# Designing a minibinder against a DUF7673 domain

A protein surface rich in charged and polar side chains is already well served by water. A binder has to repay the cost of displacing that water by pairing charges, replacing hydrogen bonds and covering whatever nonpolar surface is available. This was the problem posed by a largely helical site on a DUF7673 domain-containing protein from Pseudomonadota.

Target sequence: MNESTRTDQVASLEKLLRIATQSDTGQARVIATVLASCYNGYRFKVDLTDLRLLDTDLLEHVINVLRLDHSPVQEVHRYFKNGGQIWEQMIKDWGLEKPRRARD

Starting binder, 89 residues: SFSWYRALSKEVRARFFDFNVKYSLSDDPEEVLEFLRSILEGMSLEEVEEMFNGFVAMVEEDEDPLDEEEAELVEEIKSVFLEAIKEKQ

Folding the sequences together gives this model.
């Protein structure tokens, strides 16, 4: 049961990561912020009202990733070879290290 | 930081991402190798070389040590790249 559910959740993680790393849309940026926050909640915060920008199918994938990370068996980036490098490049590409927090 | 990933062209980076997902998530080494062969079939020599250099850099910069099975698969992946390079020359 949980293994098949986790499999679906990991598939959602893969899909969102593909969008966040290979698209340059407003929705891709929101997805990148969600993935960055799952990766390091101290460095990155998510404005939950930004989720209103997501198409319904993308929101469902975000929810699946949150379920995956709610009871994690490992960090989100550990699902991918060199996941940390992939996430740090995504963060840099979107300029997420330059956050509203630093200005507040 | 890993400048090798940024140096990849957009098209090669997308294909590298697809390969890395298969490599990361598949339980079957043969599935990984066959998927790689299929990706390389449609690529130019320069793109294959670019992707190969990226793979080598990724493995060399990986912080986690490889166990014997992982090391064997890495060598098989390198062999698939080298074979493709030879075929496209």

Every structure and binding outcome described here came from computation, not measurement. Each trial altered the baseline, meaning the best design up to that point, and was compared with it.

## The first helix and the N-terminal loop

Trial 1 made the change F17→V in the binder's first helix, where the phenyl ring lay against target L17, R18 and Q22. Predicted binding was much weaker, and the variant could not be placed reliably on the target. Valine is short and branched near the backbone, so it probably could not cover the same surface.

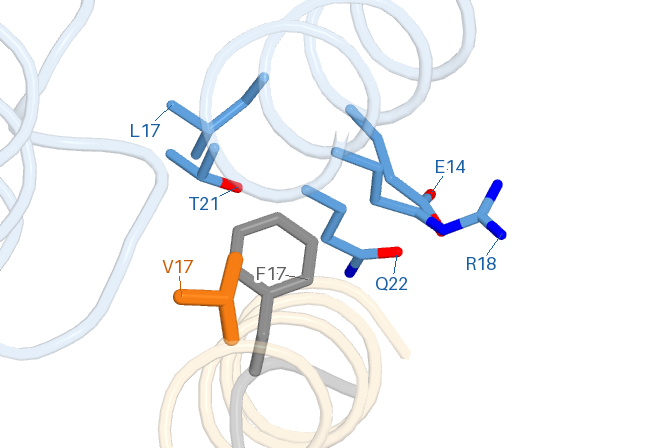
F17→V near target L17, R18 and Q22, with the old side chain in gray, the new one in orange and target residues in blue. Only one of the repeated predictions is pictured each time, with dashes for its possible hydrogen bonds; the description keeps to bonds found in a majority of the models.

Trial 2 combined F17→L at that same position with D62→A, at a binder loop residue that only grazed target N82. The pair scored below the baseline and gave no dependable binding geometry. Leucine keeps the hydrophobic character but lacks a broad, flat face, which may have mattered, although D62→A could also have contributed.

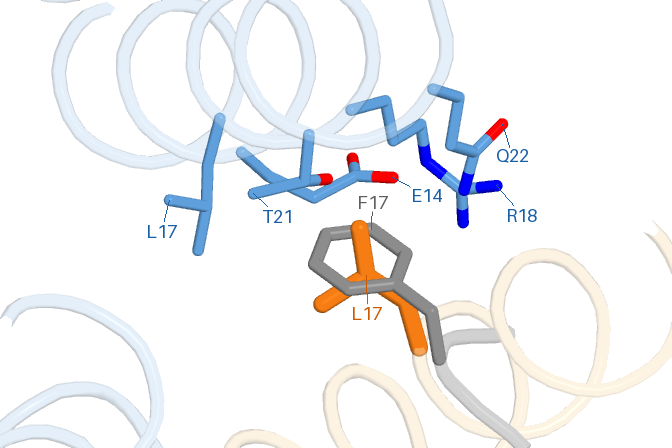
F17→L near target L17, R18 and Q22.

Trial 3 changed the binder's N-terminal loop with F2→P and S3→D. F2 had rested on target Q85, while S3 had no lasting contact. Predicted binding was stronger, and both changes entered the baseline. Neither new residue held on to the target, but binder W4 now lay against target N82 and Q85, and binder Y5 also reached Q85. The loop seemed to have settled differently, letting two existing aromatic rings cover more surface.

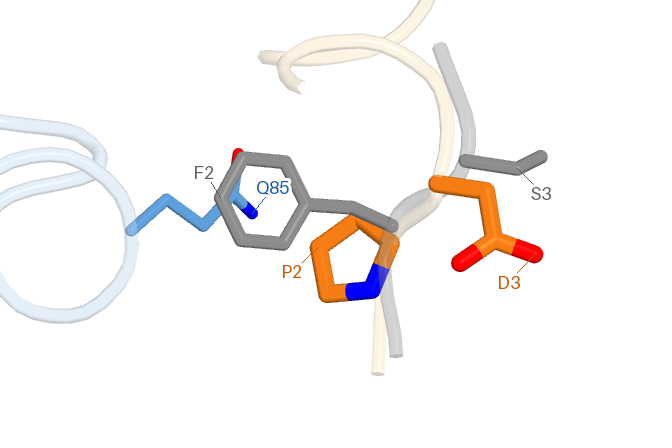
F2→P and S3→D near target Q85, with the old binder laid onto the new pose.

Trial 4 introduced D18→S where the binder's aspartate formed a salt bridge with target R18. The change was computed to be highly unfavorable, leaving the binder's position uncertain. A serine hydroxyl can accept a hydrogen bond but cannot balance arginine's charge, so the lost ion pair was the likely cause.

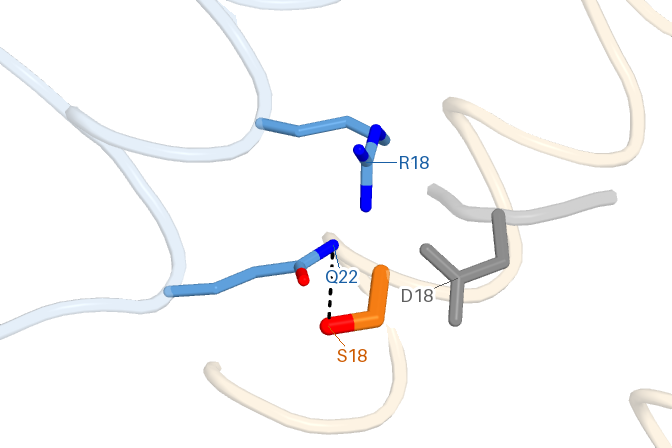
D18→S near target R18 and Q22.

Trial 5 tested Y5→T, replacing a binder tyrosine that spread over target Q85, I86 and Q89. It scored far below the baseline, with no trustworthy complex. Threonine kept a hydroxyl but probably lacked the reach to span those three residues.

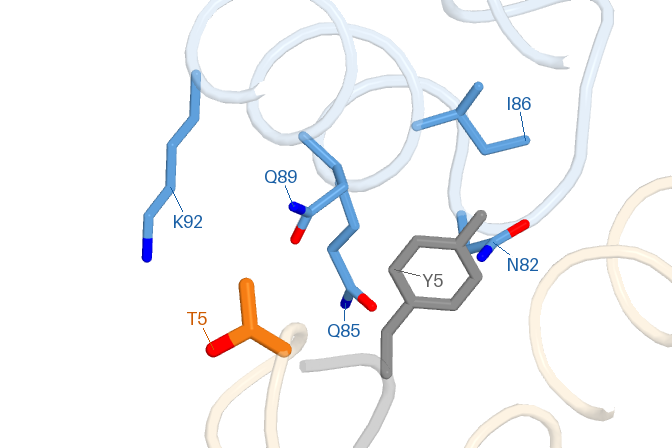
Y5→T near target Q85, I86 and Q89, with the variant laid onto the earlier design's pose.

Trial 6 paired F17→E with D18→N. In this baseline, binder F17 touched target L17, R18 and I86, and binder D18 still bridged to target R18. Predicted binding was far weaker, and no clear docking emerged. Moving the negative charge back one position plausibly hurt twice, by putting a carboxylate against nonpolar residues and by neutralizing the arginine's partner.

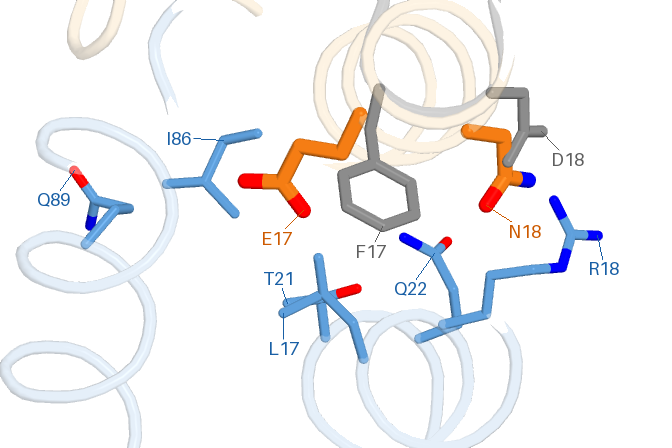
F17→E and D18→N near target L17, R18 and I86.

## The periphery and the contacts around target F80 to N82

Trial 7 made E11→K in the binder's first helix and L66→M in a loop. Neither original residue had a persistent target contact. The variant scored above the baseline and replaced it. The new side chains made no persistent contacts either, so the interface did not explain the gain.

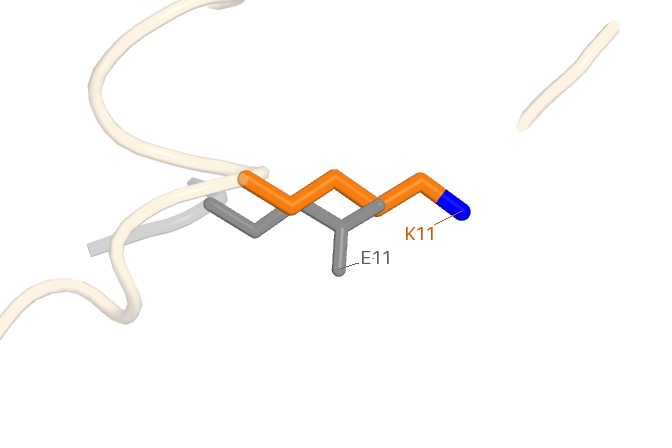
E11→K, with no target residue close enough to be drawn.

Trial 8 brought together V21→H and Y23→E in the first helix. Binder V21 had nestled against target E14 and F80, and binder Y23 against target K81. The combination was computed to be very unfavorable, and its placement was unreliable. Histidine may have been too bulky or polar for the valine's space. Glutamate might have paired with the lysine, but it gave up a ring able to cover that residue's hydrocarbon stem.

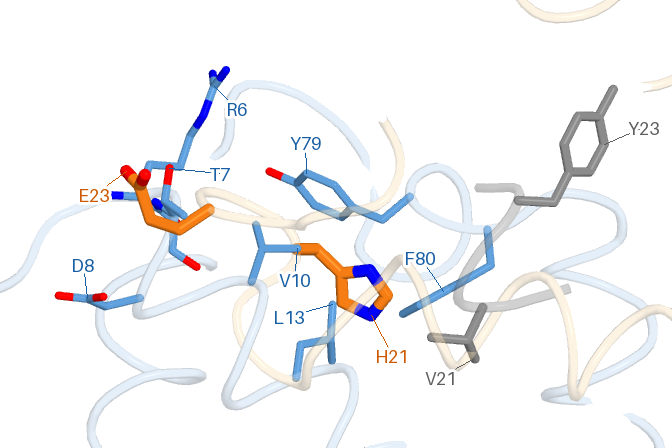
V21→H and Y23→E near target V10, Y79 and F80, with the variant laid onto the earlier design's pose.

Trial 9 made M58→Q in the binder's third helix, where methionine leaned on target K81 and N82. Predicted binding was weaker. Glutamine retained only the N82 contact, and binder N20 no longer lay against K81. A new hydrogen bond from binder E61 to target Q85 apparently did not compensate. The two side chains are similar in length, suggesting that methionine's nonpolar character was what suited this spot.

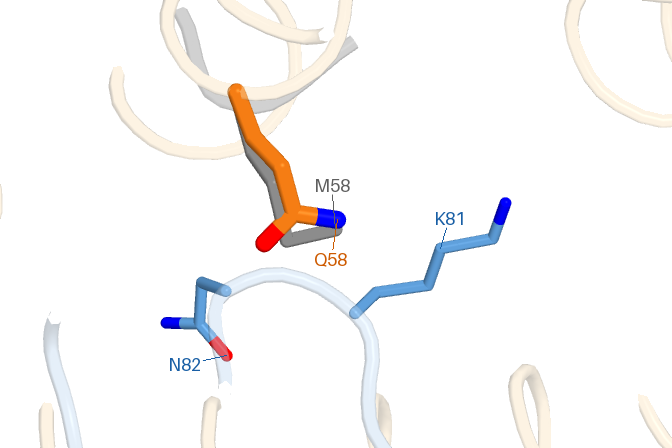
M58→Q near target K81 and N82.

## The first helix and the loop facing target Q85 to K92

Trial 10 joined F17→L with L25→F. Binder F17 covered target L17, R18 and I86, while binder L25 met target V10. This design scored well below the baseline and had no convincing bound arrangement. The smaller residue may have left a gap, or the larger one may have crowded its neighbors. Leucine at binder position 17 had now accompanied two losses, though neither isolated it.

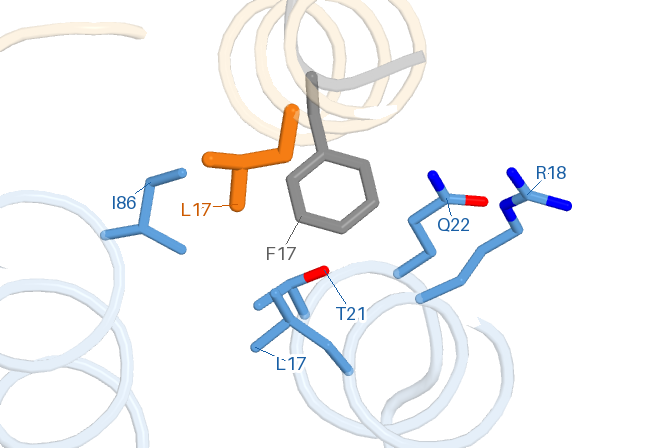
F17→L near target L17, R18 and I86.

Trial 11 combined Y5→F and R6→E. Binder Y5 lay across target Q85, I86 and Q89, and binder R6 sat near the equally positive target K92. Predicted binding was much weaker, with no reliable model of the complex. Reversing the charge should in principle have relieved repulsion, so either the tyrosine hydroxyl mattered or glutamate brought a problem of its own.

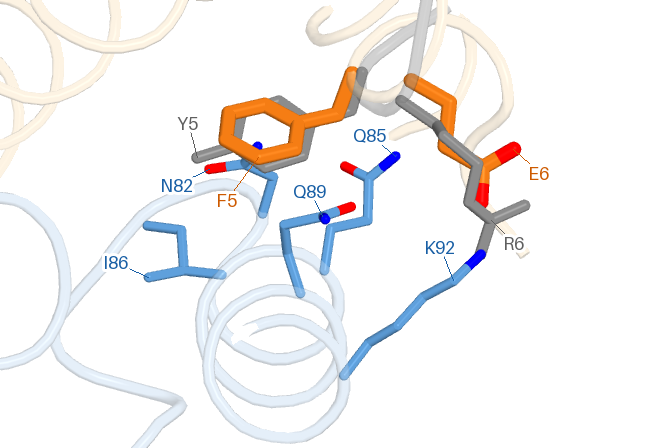
Y5→F and R6→E near target Q85, I86, Q89 and K92, with the variant laid onto the earlier design's pose.

Trial 12 made W4→T and V21→Q, at binder residues that touched target N82 and Q85, and target E14 and F80, respectively. Together they were computed to be strongly unfavorable, and the binding geometry was unresolved. Both exchanged a hydrophobic side chain for a polar one and probably reduced nonpolar contact, but their effects could not be separated.

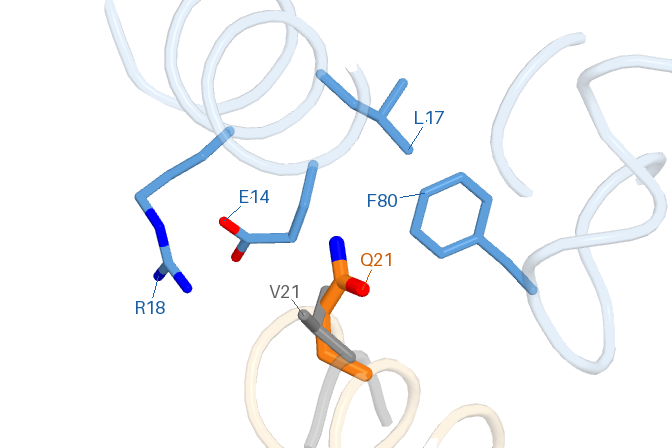
V21→Q near target E14 and F80.

Trial 13 made the single change R6→G, removing the binder arginine that lay close to target K92. Predicted binding was much stronger, and this became the baseline. Glycine only brushed target Q89, while binder A14 gained a contact with target Q22. Relief of charge repulsion was a likely contributor. Glutamate had also removed the positive charge, however, so either Y5→F masked that benefit in trial 11 or glycine's small size and flexibility mattered too.

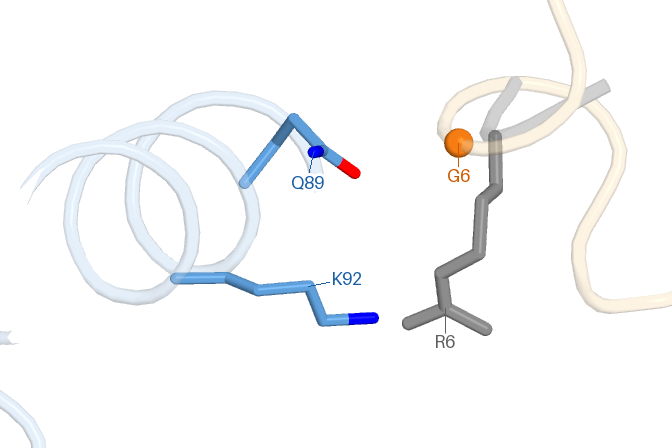
R6→G near target Q89 and K92.

## The salt bridges and their neighbors

Trial 14 combined Y5→W, D18→Y and D64→N. Binder Y5 covered target Q85, I86 and Q89, and the two aspartates paired with target R18 and R78, respectively. The variant scored far below the baseline. Tryptophan kept the tyrosine's three partners, and binder W4 gained a hydrogen bond to target Q85. However, binder Y18 merely rested against R18, and binder N64 made no lasting contact. Losing both salt bridges was the most plausible explanation, though a cost from tryptophan was not excluded.

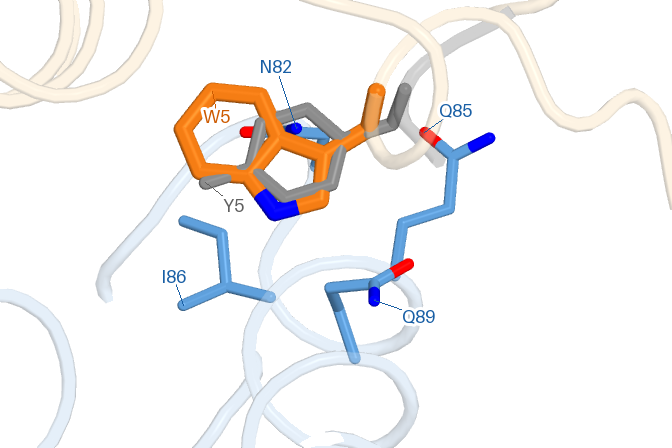
Y5→W near target Q85, I86 and Q89.

Trial 15 made Y5→H, R13→L and S24→Y. Binder Y5 had its same three partners, and binder R13 lay along target Q89 while forming a salt bridge with target D93. Binder S24 touched target F80 and hydrogen-bonded to the backbone of target K81. The set was computed to be highly unfavorable, and the binder found no well-defined position. A smaller ring, a lost ion pair and added bulk near the target backbone could each have been responsible.

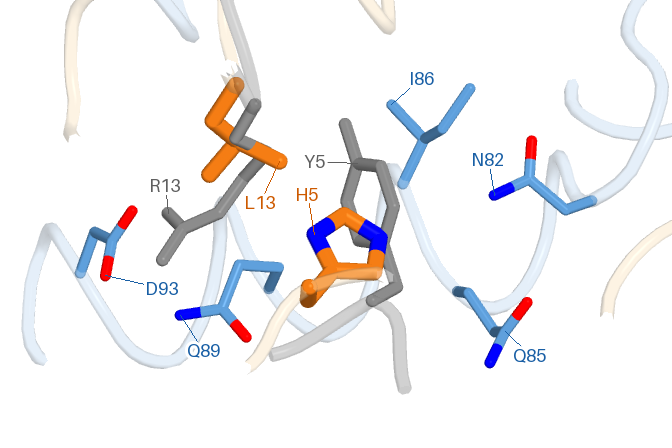
Y5→H and R13→L near target Q85, I86, Q89 and D93.

Trial 16 made F35→E in the binder's second helix, with E70→M and V80→A in the fourth. Only E70 had engaged the target, through a salt bridge with K81. Predicted binding was stronger, and all three changes were kept. None of the new residues had a sustained target contact. In the resulting design binder D62 paired with target K81, which may have covered the loss, but the contacts did not account for the improvement.

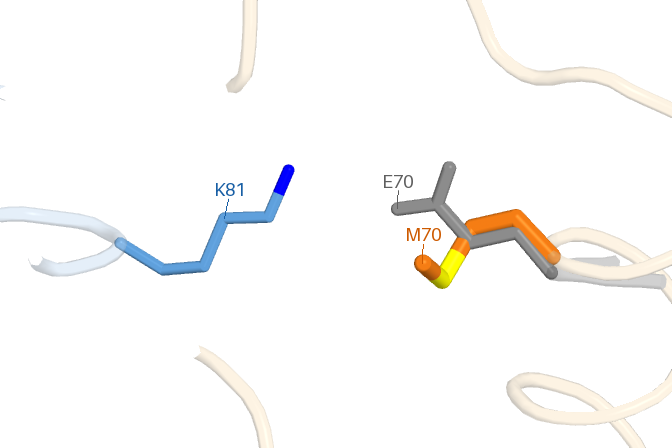
E70→M near target K81.

## The interface as a whole

The design from trial 16 was the best overall. It carried F2→P, S3→D, R6→G, E11→K, F35→E, L66→M, E70→M and V80→A. It scored far above the starting binder for predicted binding, and its interface was modelled with confidence.

Final sequence: SPDWYGALSKKVRARFFDFNVKYSLSDDPEEVLEELRSILEGMSLEEVEEMFNGFVAMVEEDEDPMDEEMAELVEEIKSAFLEAIKEKQ

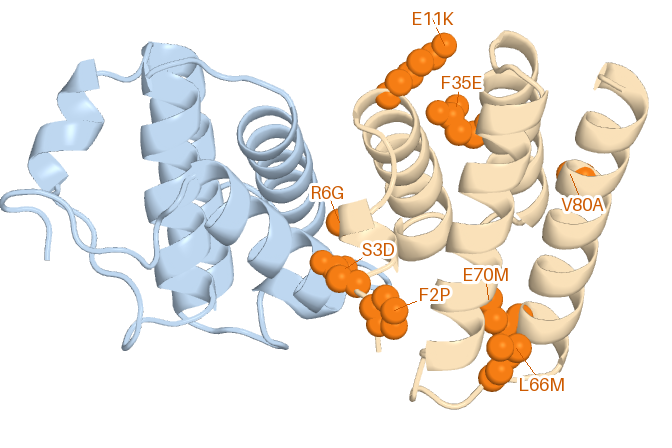
The whole final complex, with the target in pale blue, the binder in pale orange and side chains that differ from the start as orange spheres.

The predictions favored a binder with phenylalanine at position 17 over target L17, R18 and I86, aspartate at 18 paired with target R18, and tyrosine at 5 across target Q85, I86 and Q89. Nonpolar methionine was preferred to glutamine at 58, beside target K81 and N82. Glycine was much preferred to arginine at 6, near target K92. Single changes supported each of these preferences.

The evidence for the remaining contacts was weaker, resting on combined changes or the modelled structure alone. It pointed to keeping binder W4, V21, Y23 and L25 for hydrophobic and aromatic packing, and the small polar N20 and S24 for hydrogen bonds to the target's K81 backbone. It also pointed to keeping binder R13 opposite target D93 and binder D64 opposite target R78, whereas binder E70 appeared dispensable.

The main things to avoid, according to these predictions, were shrinking the aromatic side chains at binder positions 5 and 17, neutralizing the partner of target R18, and placing a long, positively charged side chain beside target K92.